The starting design is a nanobody that rests all three of its CDR loops against a GntR family transcriptional regulator from Micrococcaceae, possibly a single domain of that protein. Every structure here is a prediction, and every outcome is inferred from those structures rather than measured. Numbering is sequential along each chain, not by antibody convention.

Target sequence: MVPPAITTVPSSMTAPPGWPVTRRPRLANGAPVSVDESWLPPHLLPDLLSSDLTGSLYRALGAAGHPVEQAEQTVEAAAASVETAALLGIAPGAPVLLFKRRSFTGTEEPGTPIEYAISTYRSDRYQVSMRLALG

Starting nanobody: EVQLVESGGGLVQAGESLRLSCAASGSILSFWRMGWYRQPPGKQREGVAAILYSSYEIYAESVKGRFAISKANAKNTVYLQMNSLRPEDTAVYYCKVTDDDTGYWGQGTQVTVSS

Structure prediction before any mutation:
């Protein structure tokens, strides 16, 4: 069996300077399982006022003329910060999985960035699963 | 399903203030956008103000500096403070909240600003 190729994400995945951030907990069965953070370019924010937008942030960006067409994502292990631990109801320093994502509109390389996101999952209730094909 | 009930509308004179409230039937913590929209007589519904996630605020240009959006998570309520009202602010005002699956609208509250 040959595992899929693992590529490094070009340059560090950090929030772009000057982009405002939004945060919210995500719930499963009434209990928080993750904290989602999203950084958006300031010029896109007025477009998110439209009454036509429903559903996820990605669907709303697409409806506002900024479809997500490419994304890069990394998954990292980390220790929960005091703030994240409080939002998730876990001990500070407890293990979490960070899903860091840069999203782009356009099909060129690189595309135009439209979101940087971190989803922080408590690791005692979430795992990543993959199917690997034999080939 | 979340139900939204707006209140606080009414008839006021130009220059006066009103505060609208939007009470949700459940927690507002799961919504990435909470906002106020209005439909002036004979016109299409337009966005007035919104809060993204925790507290980032967006305003239509026509209301910047006069209107302020806020929320109280413990009361599951979104507010719109409307100061220095003008006759062109006359409209039915609707609350909307949006989660990852869909959006929920209130039934609307009438605001009428006489000259």

In CDR1, Trp32 lies against the target's Arg24, Ser56, Leu57 and Ala60. In CDR2, Tyr56 and Ile58 cover a nonpolar patch around the target's Leu45. In CDR3, Asp100 forms salt bridges with the target's Arg24 and Arg26. Each design alters the running best, initially this nanobody, and is compared with it.

The first design swaps leucine 52 to glutamate and aspartate 99 to glutamine, and ranks far lower. Leu52 had rested on the target's Thr22, while Asp99 only grazed the target. The variant cannot be placed reliably; a charge at a packing position is one possible cause.

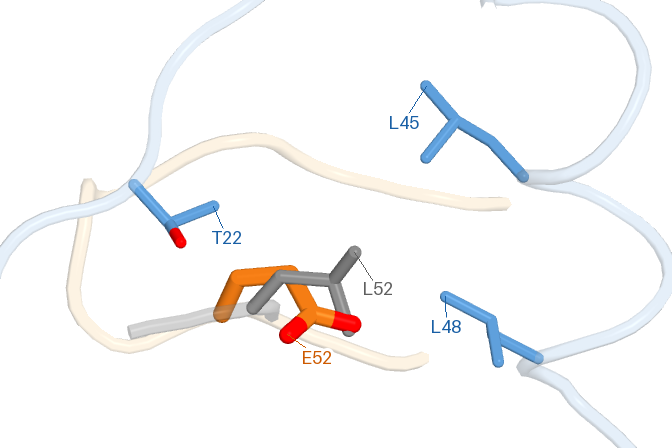
Leucine 52 to glutamate, overlaid on the earlier pose, with the old side chain gray, the new one orange and the target's Thr22, Leu45 and Leu48 blue. Only one of the repeated predictions is pictured each time, with dashes for its possible hydrogen bonds; some don't hold up in repeat predictions, and the text doesn't count them.

With tyrosine 53 to tryptophan and threonine 98 to glycine, predicted binding is weaker. The larger ring gives up packing on the target's Arg23 and Arg24 and merely brushes Thr22. Glycine loses threonine's contact with the target's Gly55, and the binder's Trp32 also loses part of its hold.

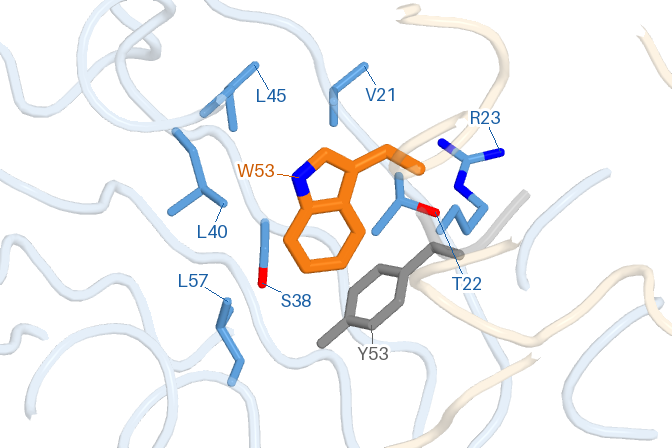
Tyrosine 53 to tryptophan near the target's Val21, Thr22 and Arg23.

Swapping serine 30 to isoleucine and aspartate 99 to tyrosine has a large negative predicted effect. No dependable pose emerges. Ser30 had bonded to the target's Arg24 through its backbone, and Asp99 was peripheral, so the contacts explain little.

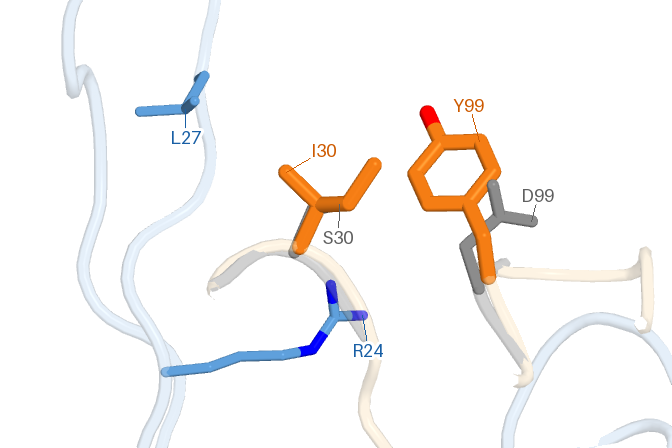
Serine 30 to isoleucine and aspartate 99 to tyrosine, overlaid on the earlier pose, with the target's Arg24 and Leu27.

Predicted affinity decreases sharply with tryptophan 32 to histidine and tyrosine 59 to proline, and the pose becomes uncertain. Histidine probably cannot span tryptophan's broad footprint from the target's Arg24 to Ala60. Tyr59 hardly reached the target, but proline could distort the binder's strand.

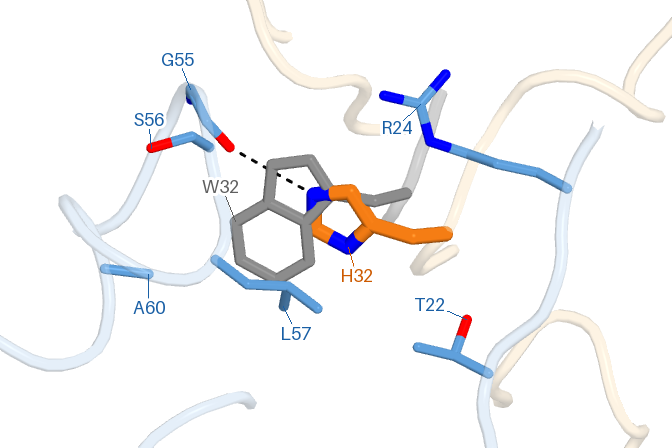
Tryptophan 32 to histidine among the target's Arg24, Gly55, Ser56, Leu57 and Ala60.

Leucine 29 to lysine with tyrosine 53 to arginine ranks much lower, without a trustworthy pose. Both old residues lay by the target's Arg24, and Tyr53 also covered Arg23, so the added positive charges may be repelled.

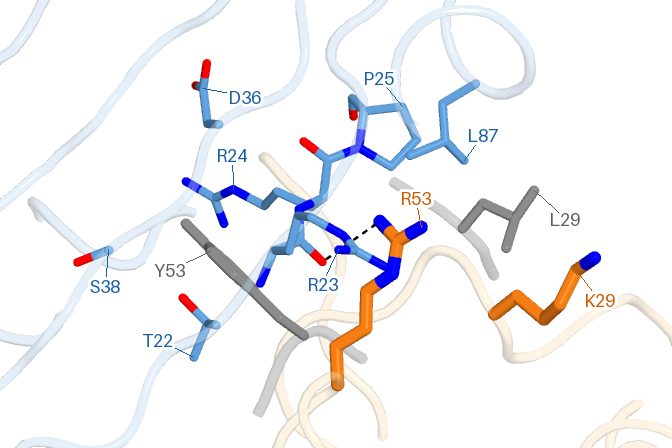
Leucine 29 to lysine and tyrosine 53 to arginine near the target's Arg23, Arg24 and Pro25.

For serine 54 to tyrosine and tyrosine 56 to phenylalanine, the predicted effect is negative. Phe56 keeps the packing on the target's Pro20 and Leu45, and Tyr54 newly reaches its Arg23, Arg24 and Pro25. However, the binder's Leu52 leaves the target's Thr22, and Tyr53 trades the target's Arg23 for Leu57, suggesting that the added ring displaces its neighbours.

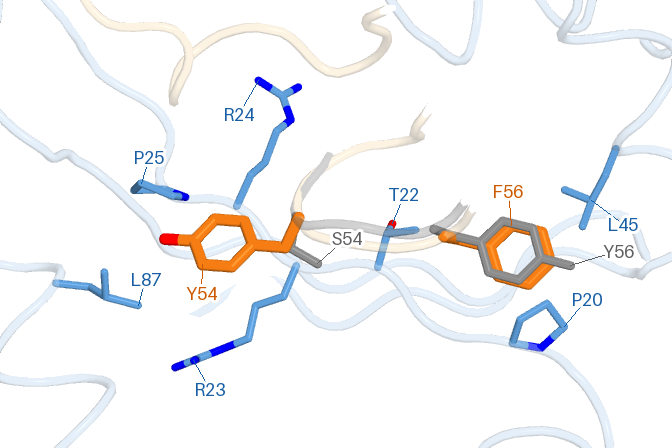
Serine 54 to tyrosine and tyrosine 56 to phenylalanine, with the target's Pro20, Arg23, Arg24, Pro25 and Leu45.

Alanine 50 to phenylalanine and isoleucine 58 to leucine make predicted binding far weaker, leaving the placement unresolved. Ala50 just reached the target's Leu49, so a ring there could crowd the patch of Leu45, Pro46 and Leu49 that the binder's Ile58 covered.

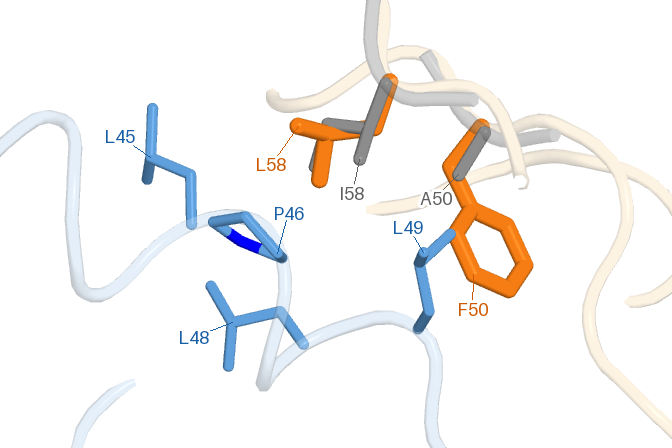
Alanine 50 to phenylalanine and isoleucine 58 to leucine by the target's Leu45, Pro46 and Leu49.

The design with serine 30 to proline and aspartate 101 to threonine ranks about level and is not kept. Proline loses the backbone bond to the target's Arg24, and Thr101 stays marginal. The pose shifts, and the binder's Arg33 takes over contacts with the target's Gly55 and Leu57 from Trp32, perhaps offsetting the losses.

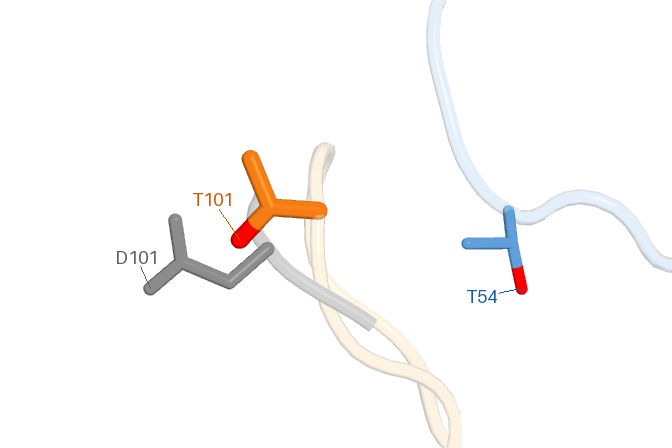
Aspartate 101 to threonine beside the target's Thr54, with the old binder overlaid on the new pose.

Isoleucine 58 to valine and threonine 98 to valine bring a steep decrease in predicted affinity, with no settled pose. One swap shortens the side chain facing the target's Leu45 patch; the other removes a hydroxyl beside its Gly55.

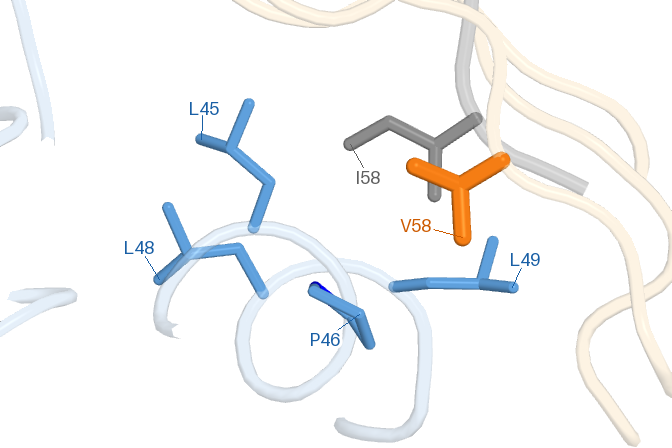
Isoleucine 58 to valine against the target's Leu45, Pro46 and Leu49.

When isoleucine 58 to valine comes with glycine 103 to leucine, predicted binding is essentially unchanged, and the starting design remains the running best. Val58 keeps isoleucine's contacts, while Leu103 adds packing on the target's Leu53 and Thr54; other contacts come and go. Valine is thus tolerable at 58, which casts suspicion on Val98 in the previous design.

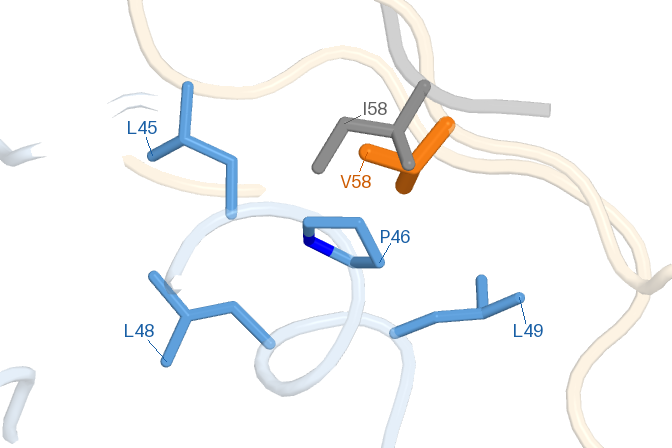
Isoleucine 58 to valine with the target's Leu45, Pro46, Leu48 and Leu49.

The predicted effect of leucine 29 to asparagine and threonine 98 to isoleucine is strongly negative, and no reliable complex forms in the model. Leu29 had only skimmed the target's Arg24 and Pro25. Ile98 again puts pure hydrocarbon by the target's Gly55, where the backbone may prefer a polar partner.

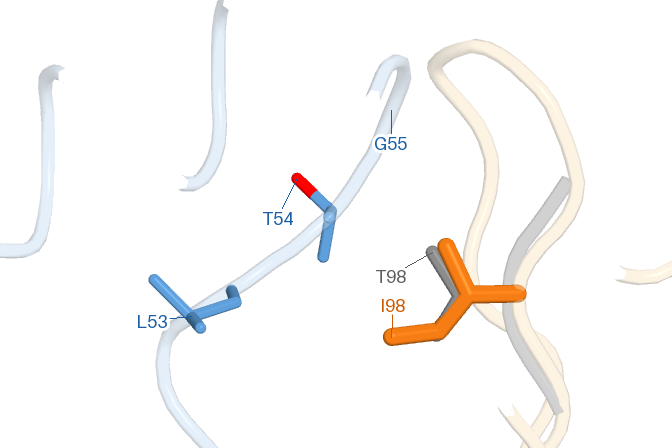
Threonine 98 to isoleucine, overlaid on the earlier pose, by the target's Leu53, Thr54 and Gly55.

Threonine 98 to glutamine with aspartate 100 to leucine ranks far lower, and its placement is doubtful. Leucine cannot keep the salt bridges to the target's Arg24 and Arg26, and glutamine, though polar, may be too long beside its Gly55.

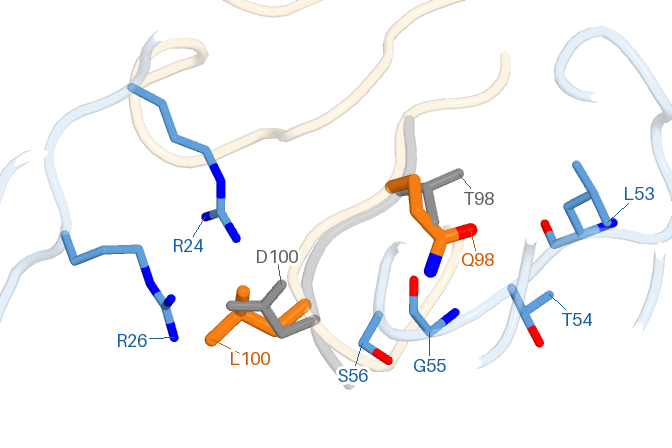
Threonine 98 to glutamine and aspartate 100 to leucine, overlaid on the earlier pose, with the target's Arg24, Arg26, Gly55 and Ser56.

Predicted binding is also much weaker for alanine 50 to proline and aspartate 100 to alanine, again without a clear pose. Removing the same salt bridges in another pairing points to the value of Asp100's charge, although proline may itself disrupt the binder's strand.

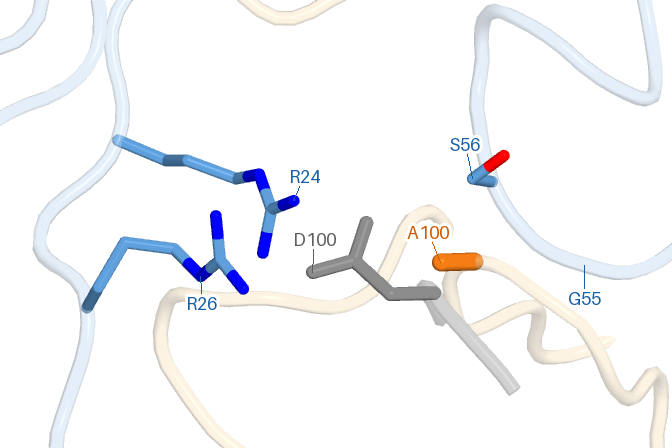
Aspartate 100 to alanine, overlaid on the earlier pose, near the target's Arg24 and Arg26.

With arginine 33 to isoleucine and threonine 102 to aspartate, predicted affinity increases, and this design becomes the running best. Ile33 gives up arginine's hydrogen bond to the backbone of the target's Leu48 but still packs on its Leu53, a natural partner for a nonpolar side chain. Asp102 remains peripheral. The binder's Tyr37 loses its bond to the target's Leu49, but the backbones of Trp32 and Tyr53 gain bonds to the target's Thr22, which may explain the improvement.

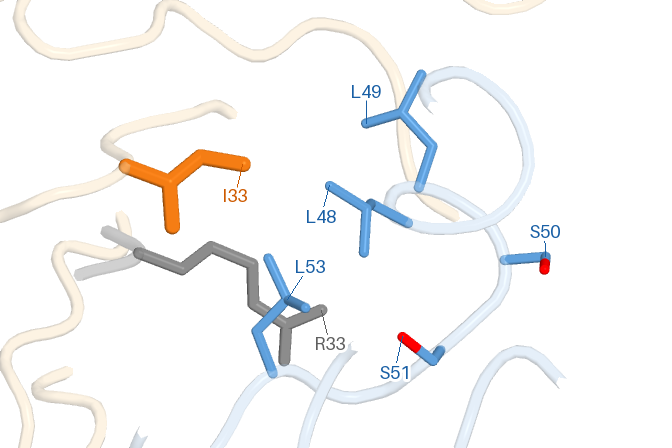
Arginine 33 to isoleucine near the target's Leu48, Leu49 and Leu53.

Adding serine 30 to leucine and threonine 98 to asparagine ranks higher, and both swaps are carried forward. Ser30 had by now come to rest on the target's Pro25, and leucine offers that ring more nonpolar surface. Asn98 loses threonine's hydrogen bond to the backbone of the target's Leu53 and only brushes that loop, so the contacts do not fully explain the gain.

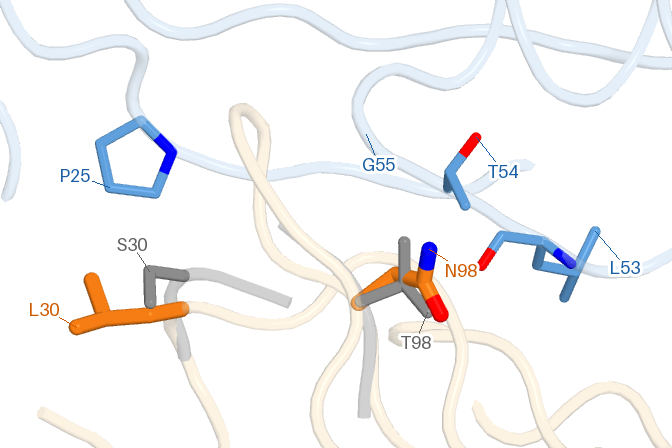
Serine 30 to leucine and threonine 98 to asparagine, with the target's Pro25, Leu53, Thr54 and Gly55.

Isoleucine 58 to leucine and aspartate 102 to glutamate weaken predicted binding and are dropped. Leu58 keeps the target's Leu45 but loses Leu49, suggesting that branching near the backbone fits this patch better. Glu102 is as marginal as aspartate was, and the binder's Asp100 loses its backbone bond with the target's Ser56.

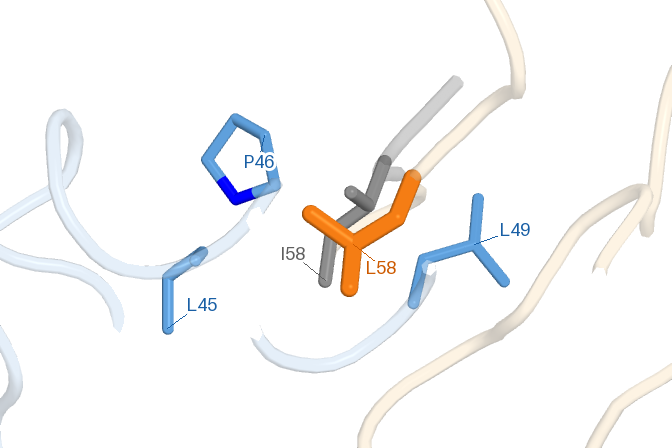
Isoleucine 58 to leucine beside the target's Leu45, Pro46 and Leu49.

For leucine 29 to serine and tyrosine 53 to serine, the predicted effect is positive, and both join the running best. Ser29, like leucine, just grazes the target's Pro25. Ser53 trades ring packing and a bond to the target's Arg23 for hydrogen bonds to Thr22 and the Arg23 backbone, so a small hydroxyl seems to suit this strand. The gain comes even though the binder's Asp100 loses its backbone bond with the target's Ser56 and nears the like-charged Asp36.

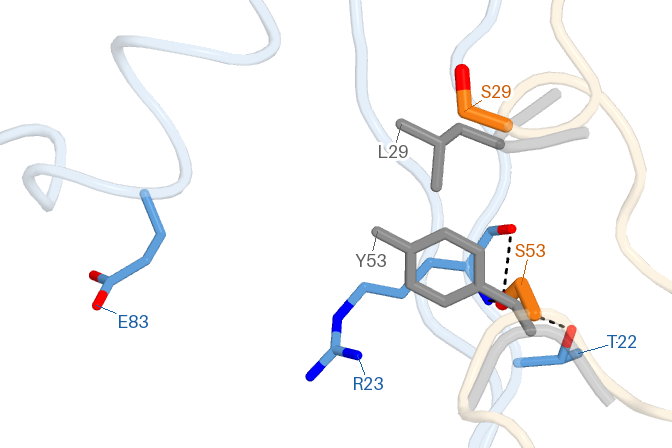
Leucine 29 to serine and tyrosine 53 to serine, with the target's Thr22 and Arg23.

This design is the best overall, ranking far higher than the start, with a confidently predicted interface. It carries Ser29, Leu30, Ile33, Ser53, Asn98 and Asp102.

Final nanobody: EVQLVESGGGLVQAGESLRLSCAASGSISLFWIMGWYRQPPGKQREGVAAILSSSYEIYAESVKGRFAISKANAKNTVYLQMNSLRPEDTAVYYCKVNDDDDGYWGQGTQVTVSS

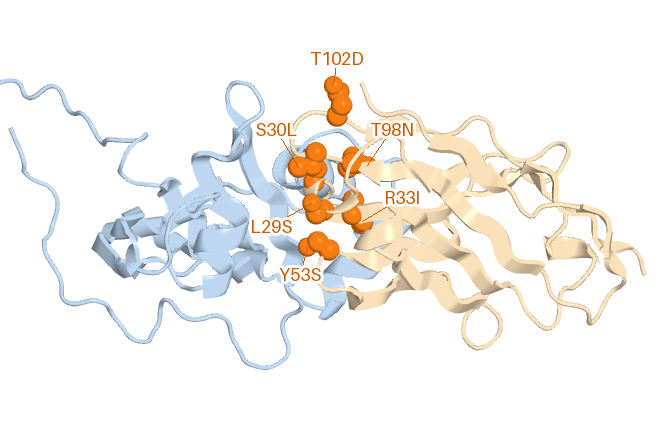
The whole final complex, with the target pale blue, the binder pale orange and side chains that differ from the start as orange spheres.

Because swaps come in pairs, individual preferences remain inferences. The predictions favor tryptophan at binder position 32, spanning the target's Thr22, Arg24 and Leu57, and aspartate at 100, facing its Arg24 and Arg26. They favor nonpolar packing from the binder's Leu30 on the target's Pro25, Ile33 on its Leu53, Leu52 on its Thr22, and Tyr56 and Ile58 on its Leu45 patch. Small polar side chains suit the target's backbone: the binder's Ser53 and Ser54 bond along Val21 to Arg23, and Asn98 ends up bonded to Gly55, next to the bond from the binder's Lys96 to the target's Leu53. The predictions argue against positive charge near the target's arginines, added bulk at binder positions 50, 53 and 54, leucine at 58, valine or isoleucine at 98, and replacing Trp32, Asp99 or Asp100.